A binder for Trafficking protein particle complex subunit 2-like protein from Kickxellaceae faces a mixed chemical surface. The site is largely helical, with nonpolar and aromatic side chains lying among charged and polar ones. Covering nonpolar surface is generally favorable, but covering a charge strips away its water, a cost that a suitable partner has to repay.

The target sequence is: MKLRCIAILNRQDIPVYMRSFDDAPSEESTVKYQYLAHTSVDVIEERMANAKSSSDLYLGLLQTVGELAIYGYVLNTGARILLVISVPESVVRSAAIREIFQQIHAGYIALICNPFNEGGKLVSSKFDLIINELGRVHAA

The starting design, an 82-residue minibinder, is: GEEEISEEEREVIEEYPEEFEEIKRFFGLLERILRIFHPGISEEEFDKRLAKARKRYVKYFSEVYGKPLEIVEKLLRIYARQ

Backbone model:
Amino acid sequence: MKLRCIAILNRQDIPVYMRSFDDAPSEESTVKYQYLAHTSVDVIEERMANAKSSSDLYLGLLQTVGELAIYGYVLNTGARILLVISVPESVVRSAAIREIFQQIHAGYIALICNPFNEGGKLVSSKFDLIINELGRVHAA
Amino acid sequence: GEEEISEEEREVIEEYPEEFEEIKRFFGLLERILRIFHPGISEEEFDKRLAKARKRYVKYFSEVYGKPLEIVEKLLRIYARQ
């Protein structure tokens, strides 16, 4: 499993965080992930509209496009976390994907629950460390 | 067909030239990506997906450039007519 992109969208479906792990960043790659995020919002909306009451924040696989698979997770605040994974032929266990989401979720909550102050850089640094480690562990 | 930019539209482009160039570059790339992801897509379905993408990106472009939504919408309308 190779992690390609992490995106966080707010309740208004505006990307508030987007991190690509591609080795050679390009303008085309950036537009690609933004498109995938927007189309994933449509899938999330359809699933949420059809869902009965559920306590599980994990939506699972939202869509596949080419060799990319996009997984979804919705927080109770309405924010959405998206994972884009390059998984051409591998079996991907749900537990592994859930673990990634849970780490991102915990880091994001810690980020938004810390009130703004002049020294807010430390909170942002901890989130970046979580995201960087996820990219490192899931590089191959 | 309609190819002429009104004086009002020209003034908006001249006031926000970098924003207009970024919009043109972004949506030019998006159009190519749509065809790559959806080989053999009909013209009707392509236009539908592109129109939906434009609506969702208006707020994003406004946030990125710190410009009012009305300006971003005007620039997108001018782009879409070309």

All structures and binding changes here are computer predictions, not laboratory measurements. The binder's second helix lies along target Glu27, Glu28, Val31, Lys32 and Tyr35, while its third helix reaches target Gln34, His38, Asp42 and the loop around Ile14. Each trial edits the working design, meaning the best one so far, and is compared with it.

Trial 1 makes L29M and I33Y in the second helix. The predicted consequence is greatly weakened binding. Binder Leu29 and Ile33 together cover target Glu27, Glu28, Val31 and Lys32, whereas the variant cannot be placed reliably on the target. A bulky tyrosine or a more flexible methionine may fit poorly, but the two effects cannot be separated. Both edits are dropped.

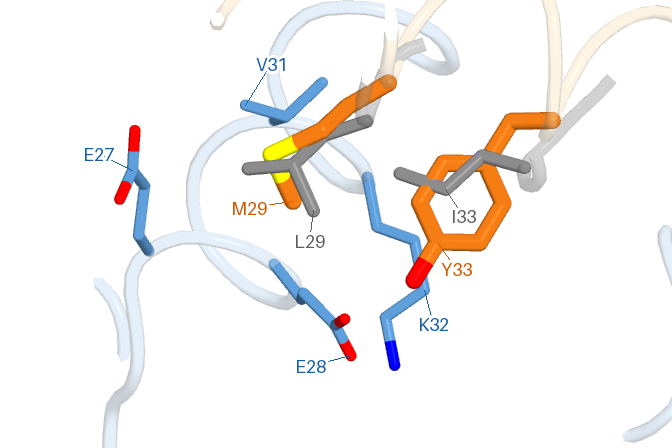
L29M and I33Y are shown by target Glu27, Glu28, Val31 and Lys32, with old side chains gray, new ones orange and target residues blue. Each close-up shows one of several predicted models, with close polar atoms joined by dashes; only those that persist from model to model count as bonds in the text.

Trial 2 makes F37L at the end of the second helix. With this edit, binding is expected to be better. Binder Phe37 lies against target Lys32, Tyr35, Leu36 and Val65. Leucine keeps all but Leu36, and binder Arg49 gains a hydrogen bond to target Tyr35. A smaller side chain that remains nonpolar may let the helix settle more comfortably. F37L enters the working design.

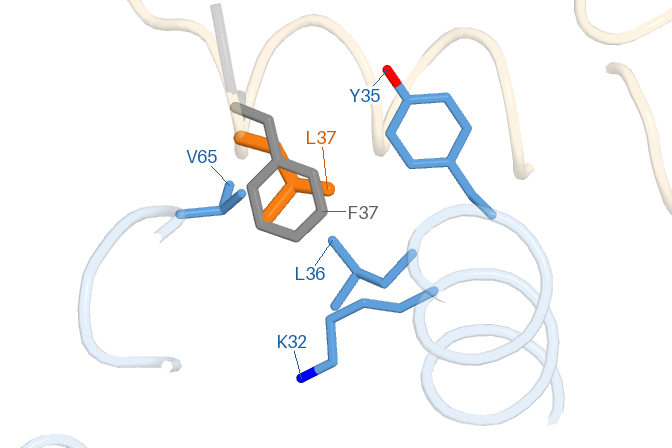
F37L is shown with target Lys32, Tyr35, Leu36 and Val65.

Trial 3 makes R56K in the third helix. The predicted effect is that binding gets neither stronger nor weaker. Lysine keeps the arginine's salt bridge to target Asp42 and rests on target His38 in place of Val41. Either positive side chain seems adequate here, and Arg56 stays.

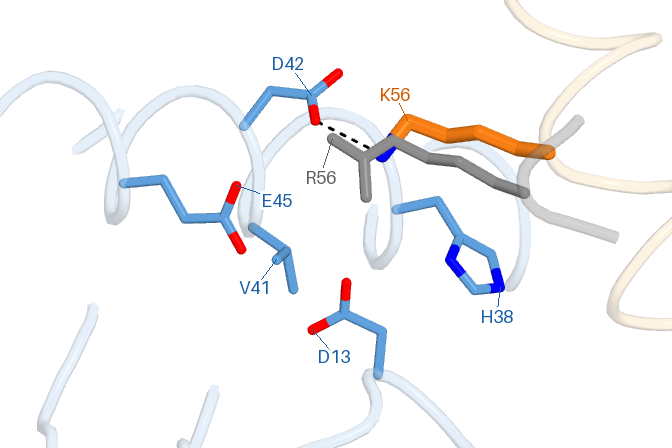
R56K is shown with target Asp13, His38, Val41, Asp42 and Glu45.

Trial 4 makes R25K in the second helix. In its presence, modelled binding appears unaffected. Both side chains lie against target Glu27 and pair with its negative charge. Binder Glu22 no longer sits near that like charge, but this brings no evident benefit. The working design keeps Arg25.

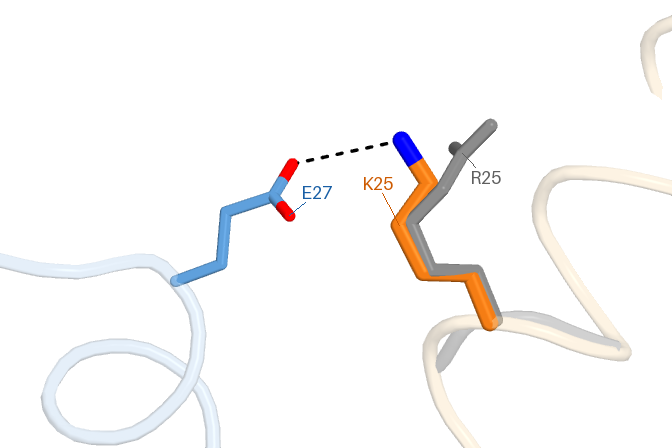
R25K is shown beside target Glu27.

Trial 5 combines R25P, L29F and I33V in the second helix. Set against the working design, the variant's predicted binding is judged far worse. The original residues cover the target from Glu27 to Lys32, and no dependable bound arrangement emerges without them. Proline cannot form the salt bridge to target Glu27 and tends to disrupt helices, while phenylalanine adds bulk, but no single edit can be blamed. None is kept.

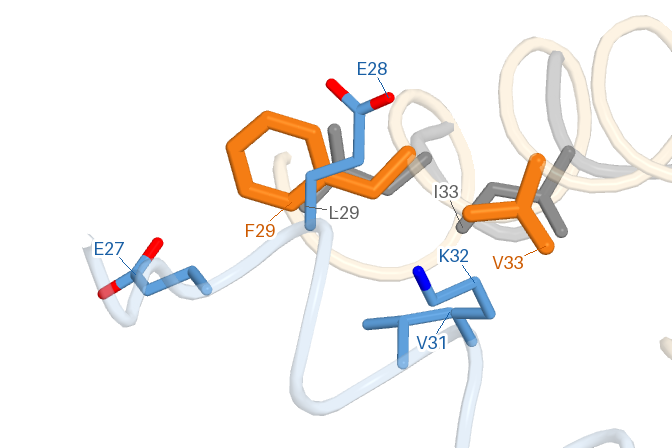
L29F and I33V are shown with target Glu27, Glu28, Val31 and Lys32.

Trial 6 makes Y57E and E63S in the third helix. The computed consequence is strengthened binding. Binder Tyr57 hydrogen-bonds to the backbone of target Gln34 and Tyr35 and leans on target His38. Glu57 instead hydrogen-bonds to target Gln34 and His38, both of which can donate to a carboxylate. Binder position 63 only grazes target Ile14 before and after.

Nearby, binder Ala53 settles onto target Tyr35 as binder Arg49 loses its bond there, and binder Tyr60 trades a hydrogen bond to target Gln34 for packing. The contacts suggest a role for the glutamate, although neither edit is tested alone. Both are carried forward.

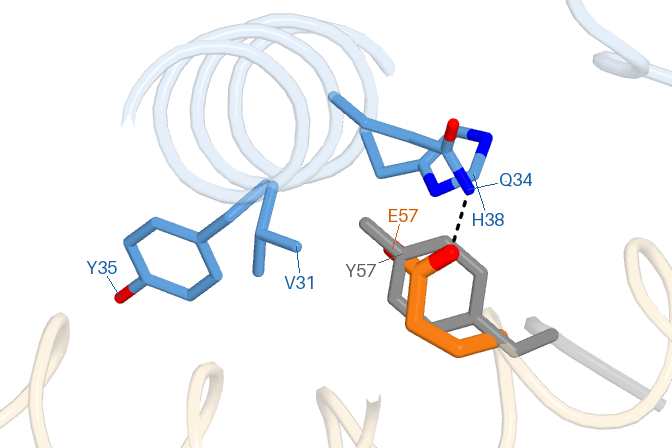
Y57E is shown with target Val31, Gln34, Tyr35 and His38.

Trial 7 makes I33E in the second helix. If this edit is made, binding is expected to be poorer. Binder Ile33 rests on target Glu28 and Lys32, but glutamate finds no lasting partner and the binder shifts position. Charged side chains have hydrocarbon stems, and isoleucine probably packs on those, whereas an acid may be repelled by target Glu28. Ile33 stays.

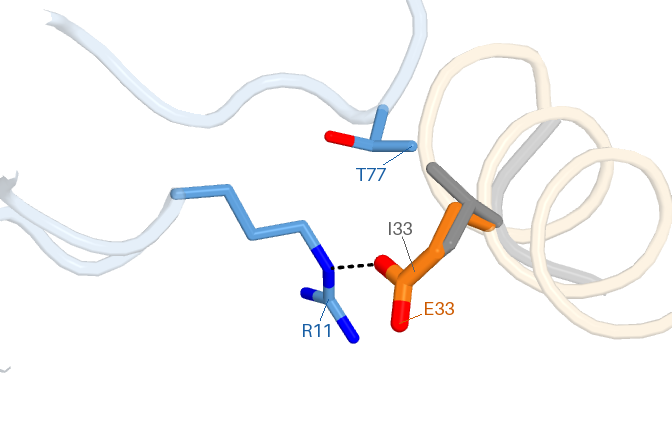
I33E is shown with target Arg11 and Thr77, with the old binder laid onto the new pose.

Trial 8 makes F26L, also in the second helix. The predicted effect is that binding gets weaker. Binder Phe26 covers target Val31, while leucine touches target Glu27 instead. Binder Leu29 also loses Val31, and binder Glu22 again approaches the like charge of target Glu27. The ring's reach seems to help bury the valine, so the exchange that helps at position 37 does not transfer here. The edit is dropped.

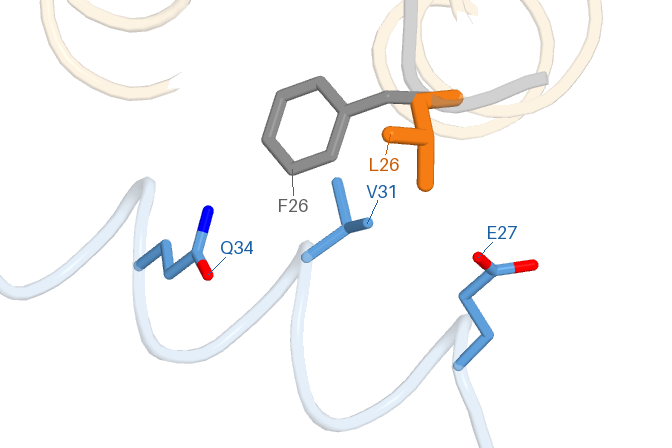
F26L is shown with target Glu27, Val31 and Gln34.

Trial 9 joins R32H in the second helix with A53L and Y60M in the third. In their presence, modelled binding appears greatly diminished. Binder position 32 still only brushes target Glu28, and position 53 still meets target Tyr35. Met60 keeps the tyrosine's contact with target Pro15 but moves from target Gln34 to His38, and binder Glu57 loses its hydrogen bond to Gln34. Disturbance around that glutamine may contribute, though its source is unclear. All three edits are discarded.

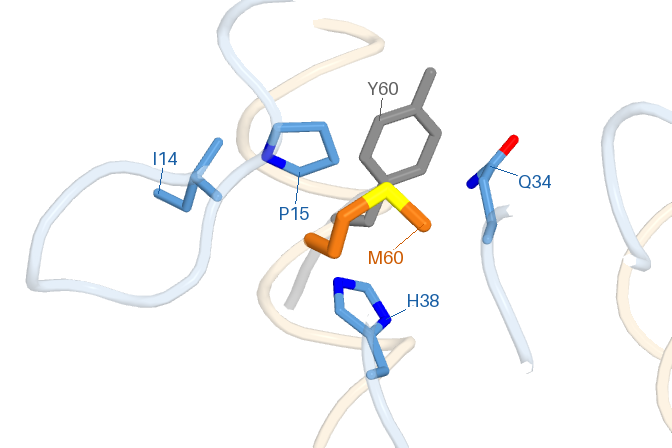
Y60M is shown with target Ile14, Pro15, Gln34 and His38.

Trial 10 joins L29Y in the second helix with R56L and E57K in the third. Compared with the working design, this variant is predicted to bind far worse. Tyr29 keeps the leucine's contacts and adds a hydrogen bond to target Glu27. However, Leu56 gives up the salt bridge to target Asp42, and Lys57 rests on target His38 without either of the glutamate's hydrogen bonds. These polar losses plausibly outweigh the new bond, though the tyrosine may carry its own cost. The working design is unchanged.

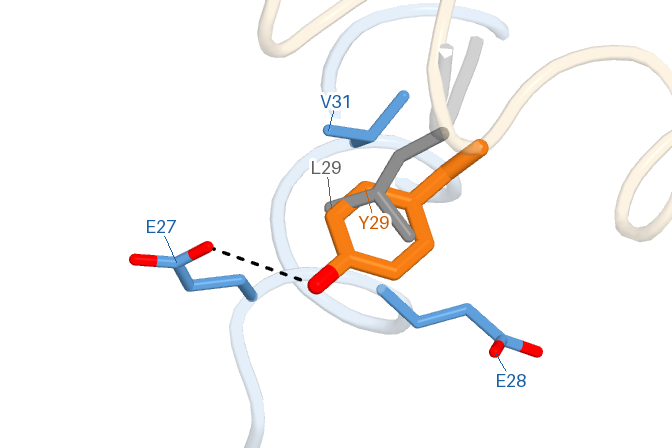
L29Y is shown with target Glu27, Glu28 and Val31.

Trial 11 makes S6T in an early loop, I33V in the second helix and H38F in the loop after it. The predicted consequence is strengthened binding. Binder position 6 has no stable contact with the target in either form. Val33 keeps target Glu28 and Lys32 and adds Val31. Binder His38 hydrogen-bonds to target Tyr35, whereas Phe38 lies against both target Tyr35 and Val65.

Covering more nonpolar surface may repay the loss of that bond and of the salt bridge between binder Lys52 and target Asp42. Binder Tyr60 also moves from target Pro15 to target Asp13 and His38. The three edits share the credit and enter the working design. I33V is also part of trial 5, so an edit from a losing combination can belong to a winning one.

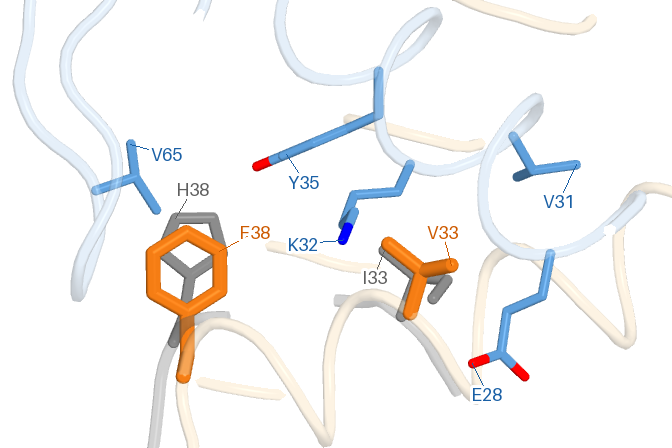
I33V and H38F are shown with target Glu28, Val31, Lys32, Tyr35 and Val65.

Trial 12 makes L29I in the second helix and K52R in the third. With these edits, binding is expected to be comparable. Isoleucine covers target Glu27, Glu28 and Val31 just as leucine does, and neither residue at binder position 52 holds onto the target. The pair is not adopted.

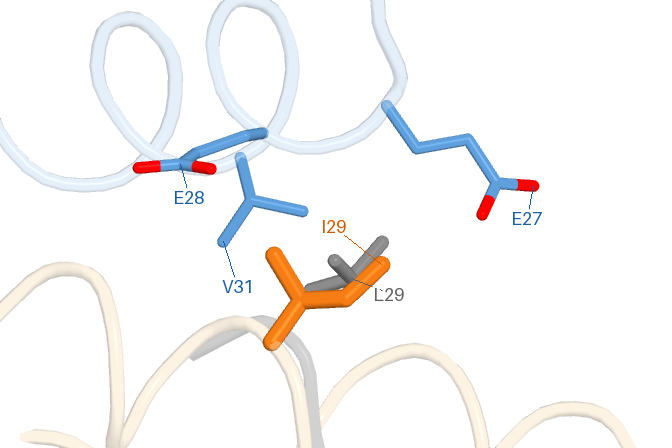
L29I is shown with target Glu27, Glu28 and Val31.

Trial 13 makes Y60K in the third helix. The computed effect is that binding gets much weaker. Binder Tyr60 lies against target Asp13 and His38, while lysine merely skims target Pro15 and Gln34. The broad ring probably fills the space between the target's loop and helix in a way that a thin, charged chain cannot, even with an acid nearby. Tyr60 stays.

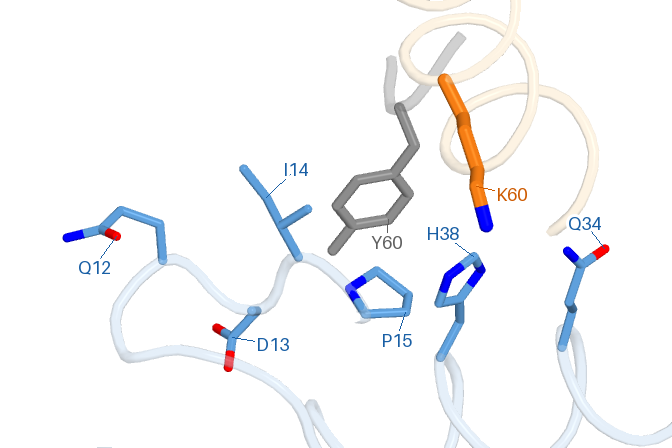
Y60K is shown with target Asp13, Pro15, Gln34 and His38.

Trial 14 makes L30Y and L34M in the second helix. In their presence, predicted binding appears sharply diminished. Binder position 30 still meets target Val31 and Tyr35, position 34 still meets Tyr35, and binder Arg56 even gains a salt bridge to target Glu45. The contacts do not explain the decline. Both leucines are retained.

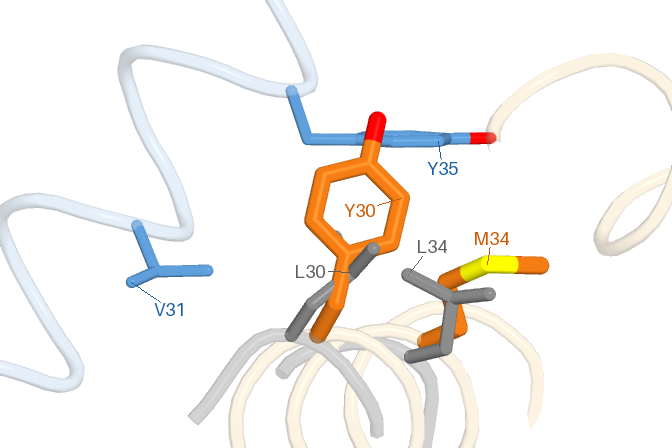
L30Y and L34M are shown with target Val31 and Tyr35.

Trial 15 joins L37E in the second helix with E57L and Y60H in the third. Against the working design, its computed binding is judged worse. Glu37 forms a salt bridge with target Lys32 but loses the leucine's contact with target Tyr35, which binder Phe38 also leaves. Leu57 cannot make the glutamate's hydrogen bonds, and His60 keeps target His38 but loses Asp13. New charge pairs, including binder Arg56 with target Glu45, apparently fail to offset these losses. The edits are dropped.

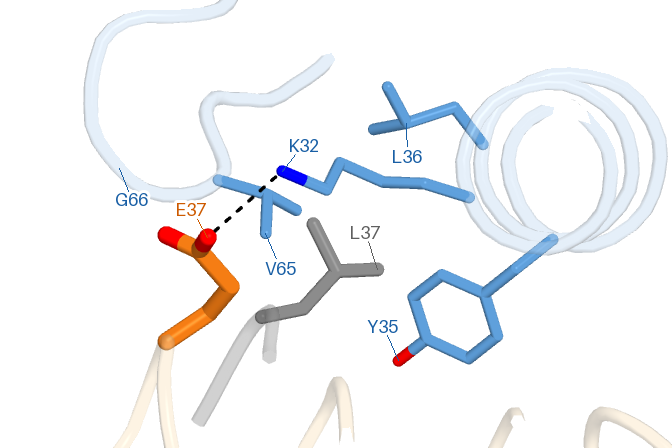
L37E is shown with target Lys32, Tyr35, Leu36 and Val65.

Trial 16 makes L29F and R32L in the second helix and F38M in the following loop. The predicted consequence is greatly weakened binding. In the working design, Leu29 covers target Glu27, Glu28 and Val31, Arg32 pairs with target Glu28, and Phe38 covers target Tyr35 and Val65. The variant has no trustworthy placement, so its contacts cannot be read. Every trial with a ring at binder position 29 has fared badly, though always alongside other edits. None of the three is kept.

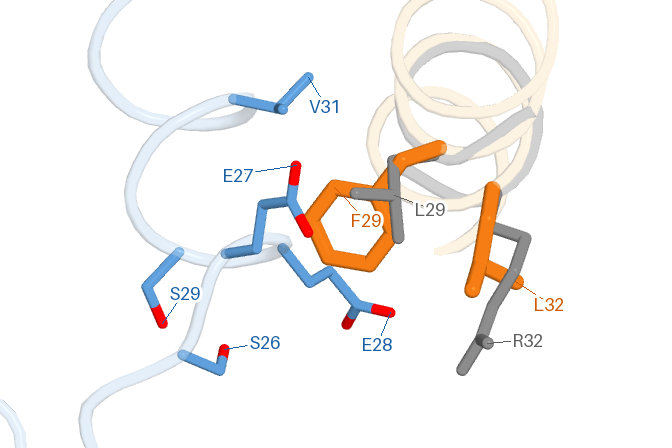
L29F and R32L are shown with target Glu27, Glu28 and Val31, with the variant laid onto the earlier design's pose.

Trial 17 makes L29I alone. If this edit is made, binding is expected to be about the same. Contacts with target Glu27, Glu28 and Val31 persist, and binder Tyr60 picks up target Pro15. As in trial 12, two aliphatic side chains of equal size seem interchangeable here. Leu29 stays.

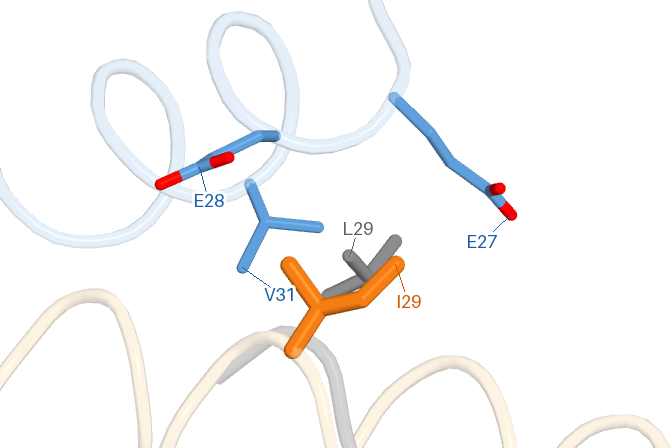
L29I is shown beside target Glu27, Glu28 and Val31.

The best design overall is the one from trial 11, carrying S6T, I33V, F37L, H38F, Y57E and E63S. It is predicted to bind far better than the starting design, and its interface is modelled with confidence.

Its sequence is: GEEEITEEEREVIEEYPEEFEEIKRFFGLLERVLRILFPGISEEEFDKRLAKARKREVKYFSSVYGKPLEIVEKLLRIYARQ

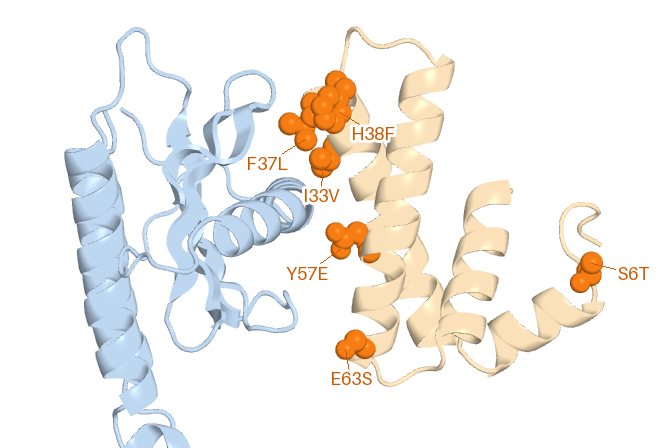
The whole final complex is shown with the target pale blue, the binder pale orange and the side chains that differ from the start as orange spheres.

For this target, the predictions favor nonpolar cover over its Val31, Tyr35 and Val65. The binder supplies this with a ring at position 26, leucine or isoleucine at 29, leucines at 30, 34 and 37, and valine at 33 together with phenylalanine at 38. Polar partners surround that patch: arginine or lysine at binder position 25 for target Glu27, binder Arg32 for target Glu28, and binder Glu57 for target Gln34 and His38. Binder position 56 accepts either arginine or lysine, and position 60 favors tyrosine against target Asp13 and His38.

The clearest changes to avoid in the binder are an acid at 33, leucine at 26 and lysine at 60, each of which lowers predicted binding on its own. With less certainty, because the edits come in combinations, the predictions also disfavor proline at 25, rings at 29, 30 or 33, an acid at 37, and giving up the glutamate's hydrogen bonds at 57.